# Pairing a minibinder with an exposed strand

An exposed β-strand edge poses a particular chemical problem. Its backbone offers hydrogen bonds to almost any strand that lines up with it, so a selective partner must also suit the charged, polar and greasy side chains nearby. Here the edge belongs to a gamma-butyrobetaine hydroxylase-like N-terminal domain-containing protein from Chloroflexota, and the partners are variants of an 82-residue minibinder. All structures and effects are computed, and none is measured by experiment.

Target sequence: MALSFRPKRIVASRSKGLLTIEWTDGLSCDYPISGLRAACPCAECRGGHENMGQPGLPEMLEIPIINKASTELVRLEQVGNYAIQLFWKDGHSYGIYSWQYLRELCPEIREES

Starting binder: QSFAARAEDMVRRAREEAEMSRAELRRMLEAQLEEAKNDSHGFIVMHLVYIPGRPGEYLGFMLMFESDEDRRALERIRAELQ

Modelled complex:
């Protein structure tokens, strides 16, 4: 199924602690950067391959990070036409955040329910 | 690669691959500079600009501002767009 929306602009601000996505359908989503580390979809962060593929939930952005080395985002990279890869100061870069996953995490969508 | 070199390369690709007009590109850089004015220590801006004639493809323009020198370099690049 083709997505009806894609990011238009992504701004990550360390001083604000937010990653903001403006979507092509007009929605704007603010993600706490530390929350994105908590919601990292990679196998390591999910606690094993059996937990891969679970959908995003905005509440994941609120999960406390214990034993994580850093919540400082240092780089974004485009992955195909469907995702971004987040690179963290502690060297962690295994999370591939698809547009669908980021949309599922969006706090503003939850608050409009 | 220096911030200035990365920014110049991104401007060149925006013009050549995405066919952005000088006015469109100037507005994009102005938006980035406005963010840098309020947050001069470590932020990343990525603009996703679609490529004409390549459905579903886009250029991700990523700049990371770490100092006032980076902001000033982008101001110079913007000034060269007329």
């Amino acid at each position: 199924m083709a997505l009806s929306f894609r990011p238009k602009r992504i701004v990550a601000s360390r001083s604000k602690g937010l990653l903001t996505i403006e979507w092509t359908d007009g929605l704007s989503c603010d993600y706490p950067i530390s929350g994105l580390r908590a919601a990292c979809p990679c196998a390591e962060c999910r606690g094993g391959h059996e937990n891969m593929g679970q959908p995003g939930l905005p509440e994941m952005l609120e999960i406390p990070i214990i034993n994580k080395a850093s919540t400082e985002l240092v780089r974004l990279e485009q992955v195909g036409n469907y995702a971004i890869q987040l690179f963290w100061k502690d060297g962690h870069s295994y999370g591939i955040y698809s547009w669908q996953y980021l949309r599922e995490l969006c706090p503003e969508i939850r608050e409009e329910s | 690669q220096s911030f200035a070199a990365r920014a110049e390369d991104m401007v060149r690709r925006a013009r050549e691959e995405a066919e952005m007009s000088r006015a469109e590109l100037r507005r994009m850089l102005e938006a980035q500079l406005e963010e840098a004015k309020n947050d001069s220590h470590g932020f990343i801006v990525m603009h996703l600009v679609y490529i004409p004639g390549r459905p579903g493809e886009y250029l991700g323009f990523m700049l990371m501002f770490e100092s006032d020198e980076d902001r000033r370099a982008l101001e110079r690049i913007r000034a060269e767009l007329q």

In the starting model, the binder's first strand pairs with the target: binder Gly42, Ile44, Met46 and Leu48 form backbone hydrogen bonds with target Arg14, Ala12, Ile10 and Lys8, respectively. The binder's second strand and the loop before it meet the target between Arg75 and Asn81. Each design is made from, and compared with, the current lead, which at first is this starting binder.

## E57F and Y58R

Problem: Were the binder to carry E57F and Y58R, how would it fare?

Solution: Likely worse than the current lead. Binder Glu57, in a loop, and Tyr58, on the second strand, both rest against target Asn81, and Tyr58 makes a backbone hydrogen bond to target Gln78. The mutant has no reliable placement, so neither mutation can be singled out.

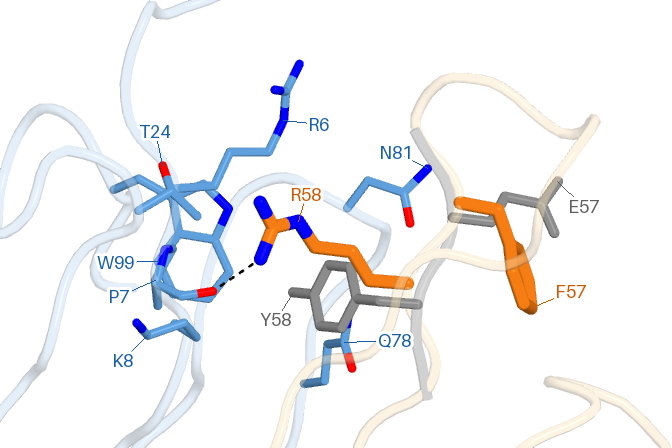
E57F and Y58R near target Gln78 and Asn81, with old side chains in gray, new ones in orange and target residues in blue. These views use one predicted model apiece and draw its polar contacts as dashes; the text follows the consensus of the predictions, so the two can differ.

## I44Y and Y50E

Problem: Could I44Y with Y50E weaken the interaction?

Solution: Yes, it is predicted to. On the binder's first strand, Ile44 lies against target Arg75 and Leu76, while Tyr50 has no lasting contact. Tyrosine may be too bulky at position 44, but the mutant's binding geometry is uncertain and Y50E could also matter.

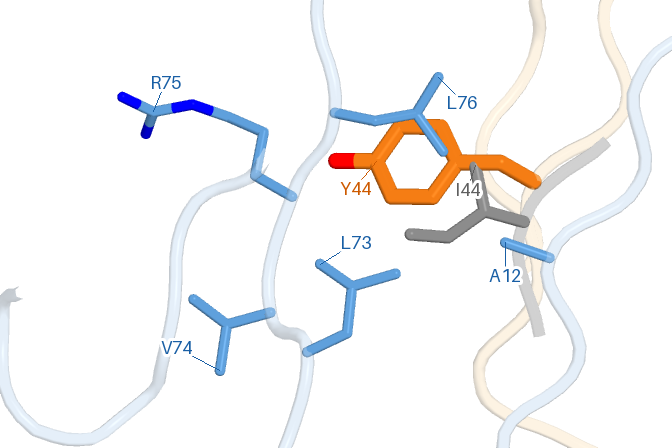
I44Y beside target Ala12, Arg75 and Leu76.

## L48Y and E66W

Problem: Can you say whether L48Y with E66W raises binding?

Solution: It lowers predicted binding. Binder Leu48, on the first strand, nestles against the rings of target Pro7 and Trp99, a natural setting for leucine. Binder loop residue Glu66 only grazes target Arg14. With large aromatics at both positions, no trustworthy complex emerges to explain the loss.

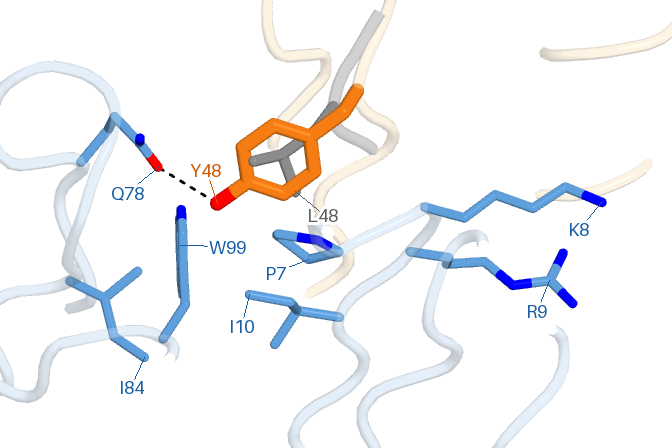
L48Y near target Pro7, Lys8 and Trp99.

## G56L and Y58R

Problem: Are G56L and Y58R likely to make the binder stickier?

Solution: No, it is expected to be less sticky. Binder loop residue Gly56 makes a backbone hydrogen bond to target Asn81, which binder Tyr58 also touches, and the mutant cannot be placed with confidence. Both designs containing Y58R lose ground, suggesting that the ring matters, though neither isolates it.

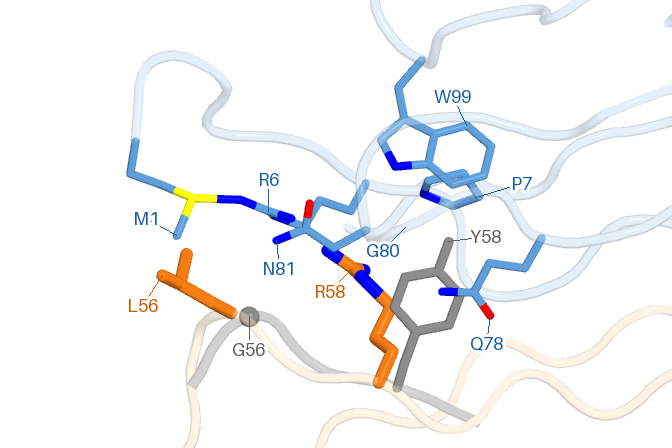
G56L and Y58R near target Gln78, Gly80 and Asn81.

## G60Q and M64L

Problem: What's the likely effect of G60Q with M64L?

Solution: A loss in predicted binding. On the binder's second strand, Gly60 makes a backbone hydrogen bond to target Gln78, while Met64 brushes target Arg14 and Val74. A side chain at position 60 might obstruct that close approach, but the new contacts are unresolved.

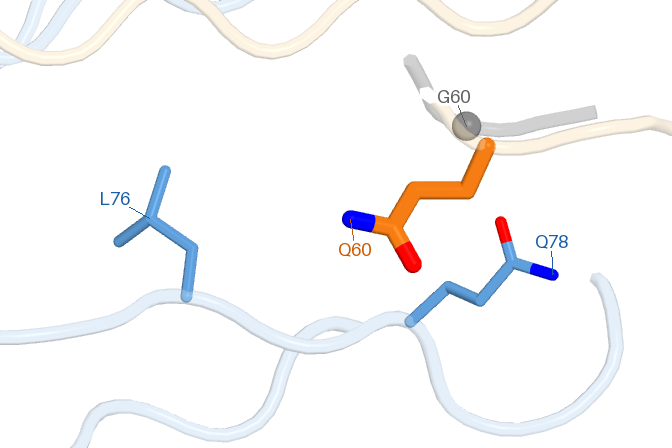
G60Q beside target Leu76 and Gln78.

## D39T and E57K

Problem: How would a binder carrying D39T and E57K fare?

Solution: Likely worse than the current lead. In the binder's loops, Asp39 hydrogen-bonds to target Ser13 and Ser15, and Glu57 touches target Asn81. A carboxylate suits two hydroxyl donors, and threonine may serve them less well. Without a dependable model, the charge reversal at position 57 remains another possible cause.

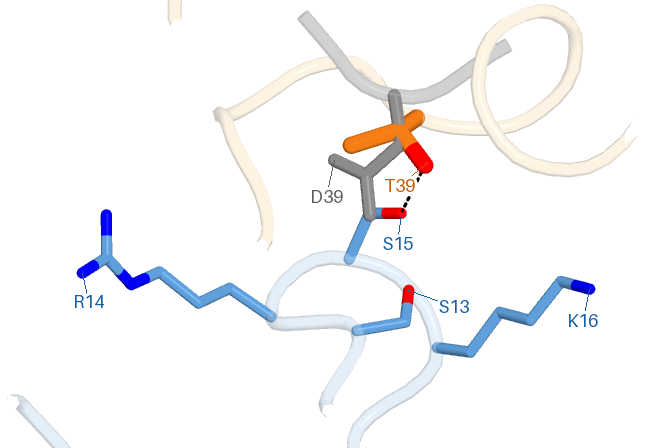
D39T near target Ser13 and Ser15.

## A31E and E35P

Problem: Could A31E with E35P weaken the interaction?

Solution: Unlikely; the pair is predicted to strengthen it greatly. Both sit in the binder's second helix, where Ala31 has no stable contact and Glu35 only skims target Val11. Now Glu31 lies against target Arg9 and makes a backbone hydrogen bond to it, while Pro35 presses on target Val11.

An acid near arginine and a nonpolar ring against valine are plausible matches, and proline may also reshape the helix, but their shares cannot be separated. Although binder Phe43 loses its contact with target Ser13, and binder Ile44 with target Arg75, this design becomes the current lead.

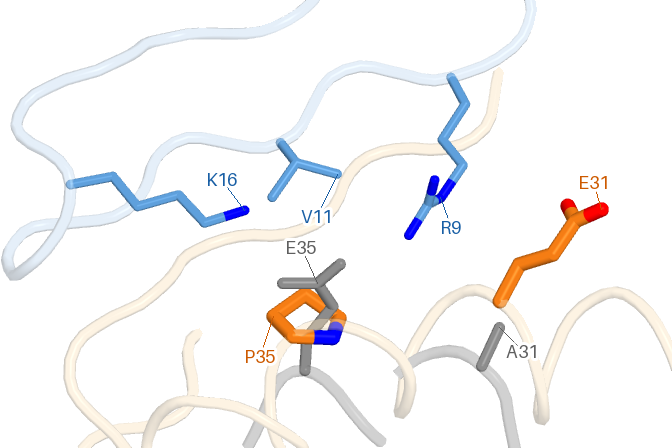
A31E and E35P with target Arg9 and Val11.

## F61L

Problem: Does F61L raise binding?

Solution: It does in the prediction, and it is carried forward. Neither residue at this second-strand position steadily touches the target. Elsewhere, binder His41 gains a backbone hydrogen bond to target Arg14, and binder Ile44 regains target Arg75. The effect appears indirect, perhaps through repacking within the binder.

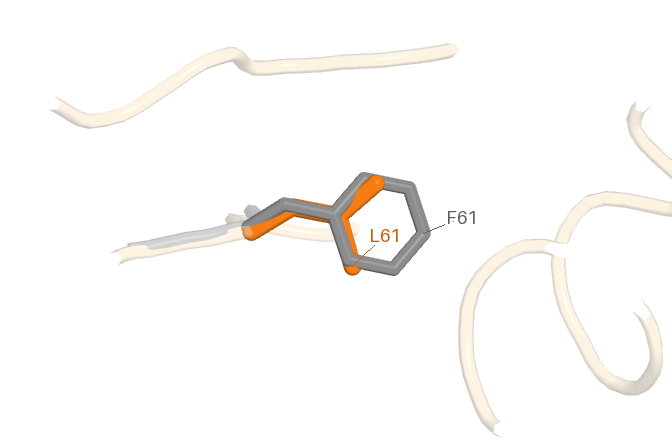
F61L, with no target residue close enough to be drawn.

## D39W and L59N

Problem: Are D39W and L59N likely to make the binder stickier?

Solution: No, it is predicted to be far less sticky, and it finds no convincing position on the target. Tryptophan removes the binder carboxylate that bonds to target Ser13 and Ser15. Binder Leu59 hardly reaches target Gln78, but asparagine there could unsettle the second strand, so either mutation may contribute.

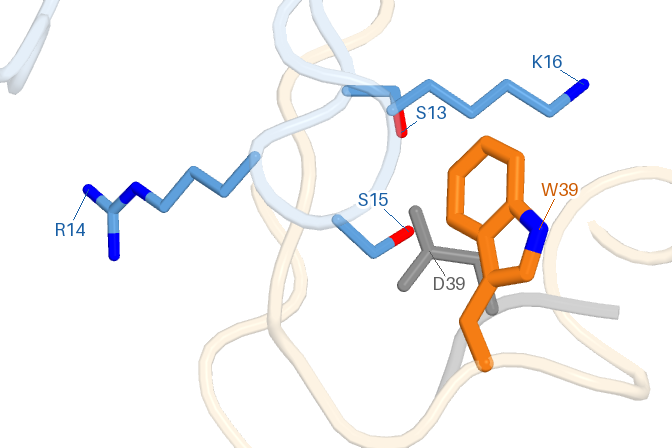
D39W near target Ser13, Ser15 and Lys16.

## I44L and L48M

Problem: What's the likely effect of I44L with L48M?

Solution: A large loss in computed binding, although both positions keep their backbone pairing. Binder residue 44 trades packing against target Arg75 for Ala12 and keeps Leu76. Binder residue 48 trades target Ile10 for Pro7 and Gln78 and keeps Trp99. Binder Phe43 regains target Ser13, while binder His41 loses its bond to target Arg14. These shifts do not readily explain so large a drop.

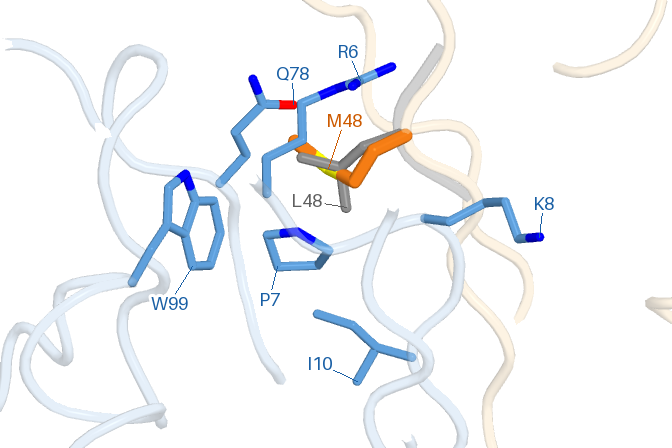
L48M among target Pro7, Ile10, Gln78 and Trp99.

## F43L and I44M

Problem: Were the binder to carry F43L and I44M, how would it fare?

Solution: Likely better, and both mutations join the current lead. Binder Leu43 settles against target Ser13, which Phe43 scarcely reaches. Where binder Ile44 packs against target Arg75 and Leu76, Met44 spans Ala12, Leu73, Val74 and Arg75. Binder Val45 also gains target Arg9, while binder Leu48 loses target Ile10. Methionine's flexible length may suit this patch, but the credit belongs to the pair.

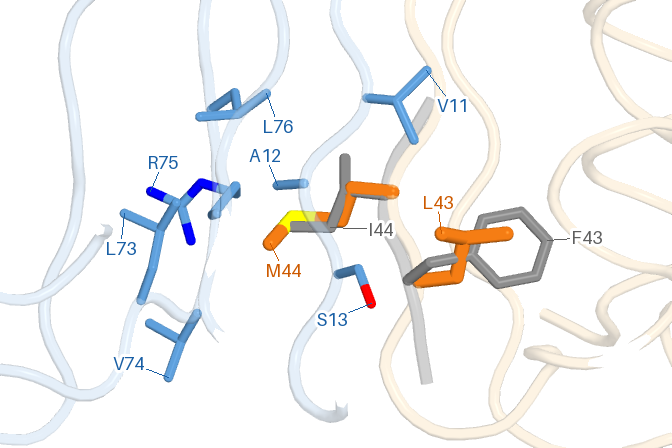
F43L and I44M with target Ala12, Ser13 and Leu73 through Leu76.

## L43E

Problem: Could L43E weaken the interaction?

Solution: Yes, weaker binding is predicted. Binder Glu43 keeps the contact with target Ser13 and adds a hydrogen bond to it, but binder Asp39 loses its own bond to that serine while gaining packing against target Ser15. The two acids may compete for one hydroxyl, so a new hydrogen bond need not be a net gain.

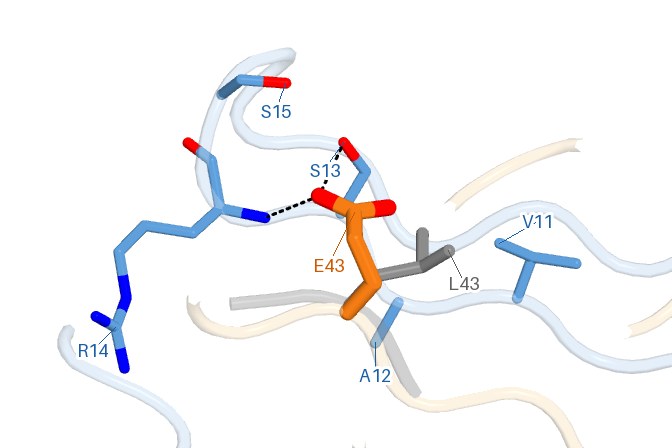
L43E beside target Ser13 and Ser15.

## G42Y

Problem: Can you say whether G42Y raises binding?

Solution: It doesn't; computed binding falls. Binder Tyr42 keeps glycine's backbone bond with target Arg14 and adds packing against it, so the contacts do not explain the loss. Perhaps this end of the first strand needs glycine's conformational freedom.

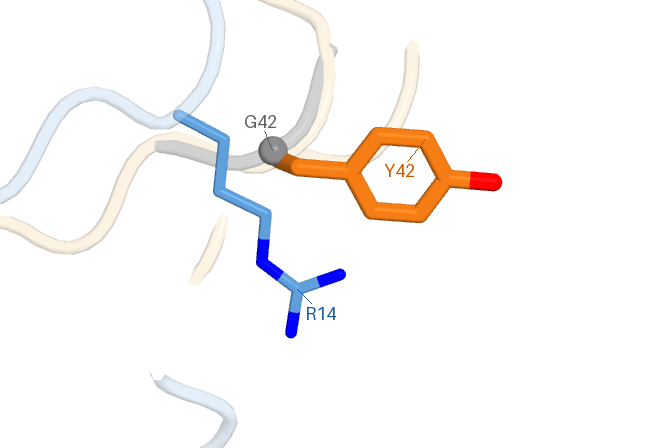
G42Y next to target Arg14.

## E57Q

Problem: Is E57Q likely to make the binder stickier?

Solution: No, predicted binding is about the same, and the current lead stays. Glutamate and glutamine are similar in shape, and either one in this binder loop leans on target Asn81. The contact apparently does not need a charge.

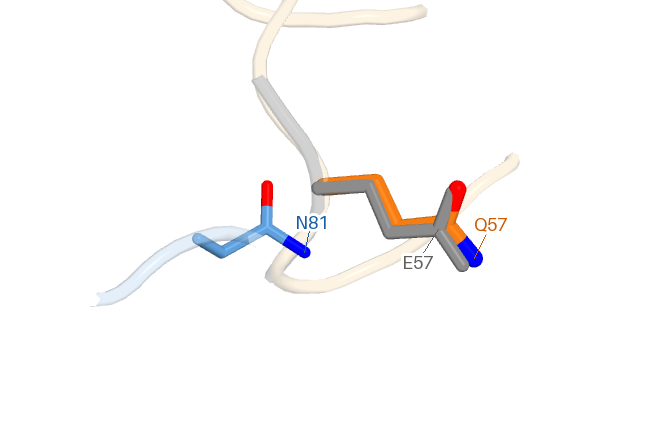
E57Q next to target Asn81.

## L48V and M62I

Problem: What's the likely effect of L48V with M62I?

Solution: No real change in modelled binding, and neither is kept. Binder Val48 still pairs with target Lys8 and picks up Pro7, but gives up leucine's contact with target Trp99 and backbone bond to Arg6. On the binder's second strand, Ile62 touches target Leu76 as Met62 does. Both swaps may be tolerated, or their effects may cancel.

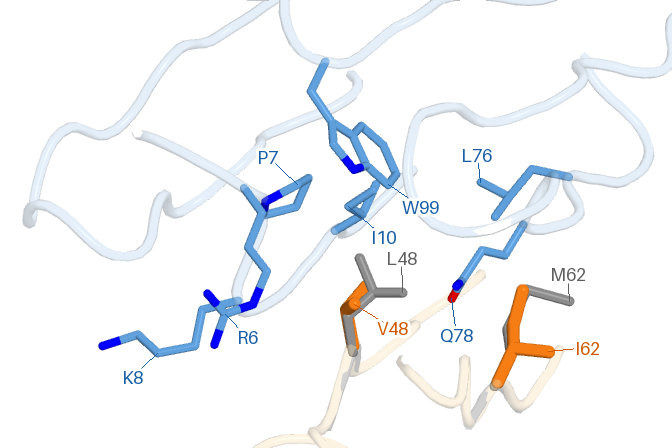
L48V and M62I with target Pro7, Lys8, Leu76 and Trp99.

## E34Q and M44L

Problem: How would a binder carrying E34Q and M44L fare?

Solution: Likely worse than the current lead. Binder Leu44 holds target Ala12 and Arg75 but lacks methionine's contacts with Leu73 and Val74. In the binder's second helix, Gln34 loses glutamate's faint touch on target Arg9. Shorter reach at position 44 is a plausible cause, though the lost charge may contribute.

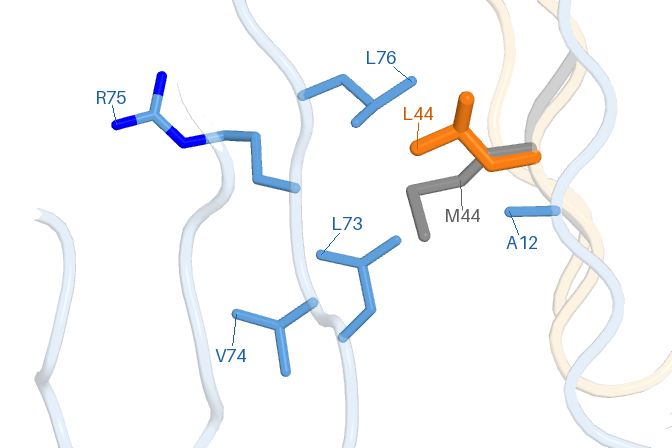
M44L near target Ala12, Leu73, Val74 and Arg75.

## M44I and V45F

Problem: Could M44I with V45F weaken the interaction?

Solution: Yes, it is expected to. Binder Ile44 keeps the backbone bond with target Ala12 but exchanges methionine's broad packing for target Leu76. Binder Phe45 retains valine's contact with target Val11 and loses Arg9, and binder Pro35 comes away from Val11. The ring may crowd the helix, though the mutations are not tested apart.

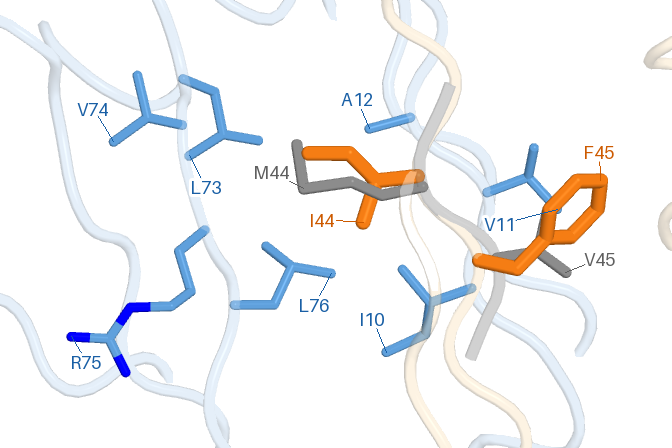
M44I and V45F with target Val11, Ala12 and Leu76.

## What this target wants from a binder

The best design overall carries A31E, E35P, F43L, I44M and F61L. It has a confidently modelled interface and is predicted to bind far better than the start.

Final binder: QSFAARAEDMVRRAREEAEMSRAELRRMLEEQLEPAKNDSHGLMVMHLVYIPGRPGEYLGLMLMFESDEDRRALERIRAELQ

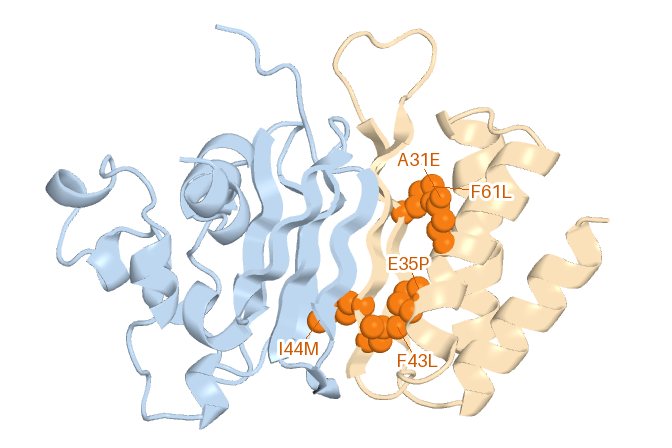
The whole final complex, with the target in pale blue, the binder in pale orange and side chains that differ from the start as orange spheres.

The predictions favor a strand that pairs with the target's edge through binder positions 42, 44, 46 and 48. Along it they prefer glycine at 42, leucine over glutamate at 43, and nonpolar side chains at 44, 45, 46 and 48. Methionine at 44 reaches target Leu73 and Val74, although it is always tested alongside another mutation.

Around that strand, the favored binder sets Glu31 by target Arg9, Pro35 on target Val11, Asp39 at target Ser13 and Ser15, and Glu66 in a salt bridge with target Arg14. Binder Tyr58 and Gly60 hold the region of target Gln78 and Asn81, and a nonpolar binder residue at 62 covers target Leu76. Binder position 57 accepts an acid or its amide, and leucine is preferred to phenylalanine at 61, away from the interface.

The predictions argue against tyrosine at binder position 42 and a competing acid at 43. More tentatively, since the evidence comes from paired mutations, they disfavor aromatic rings at 44, 45 and 48 and the replacement of binder Asp39, Tyr58 or Gly60.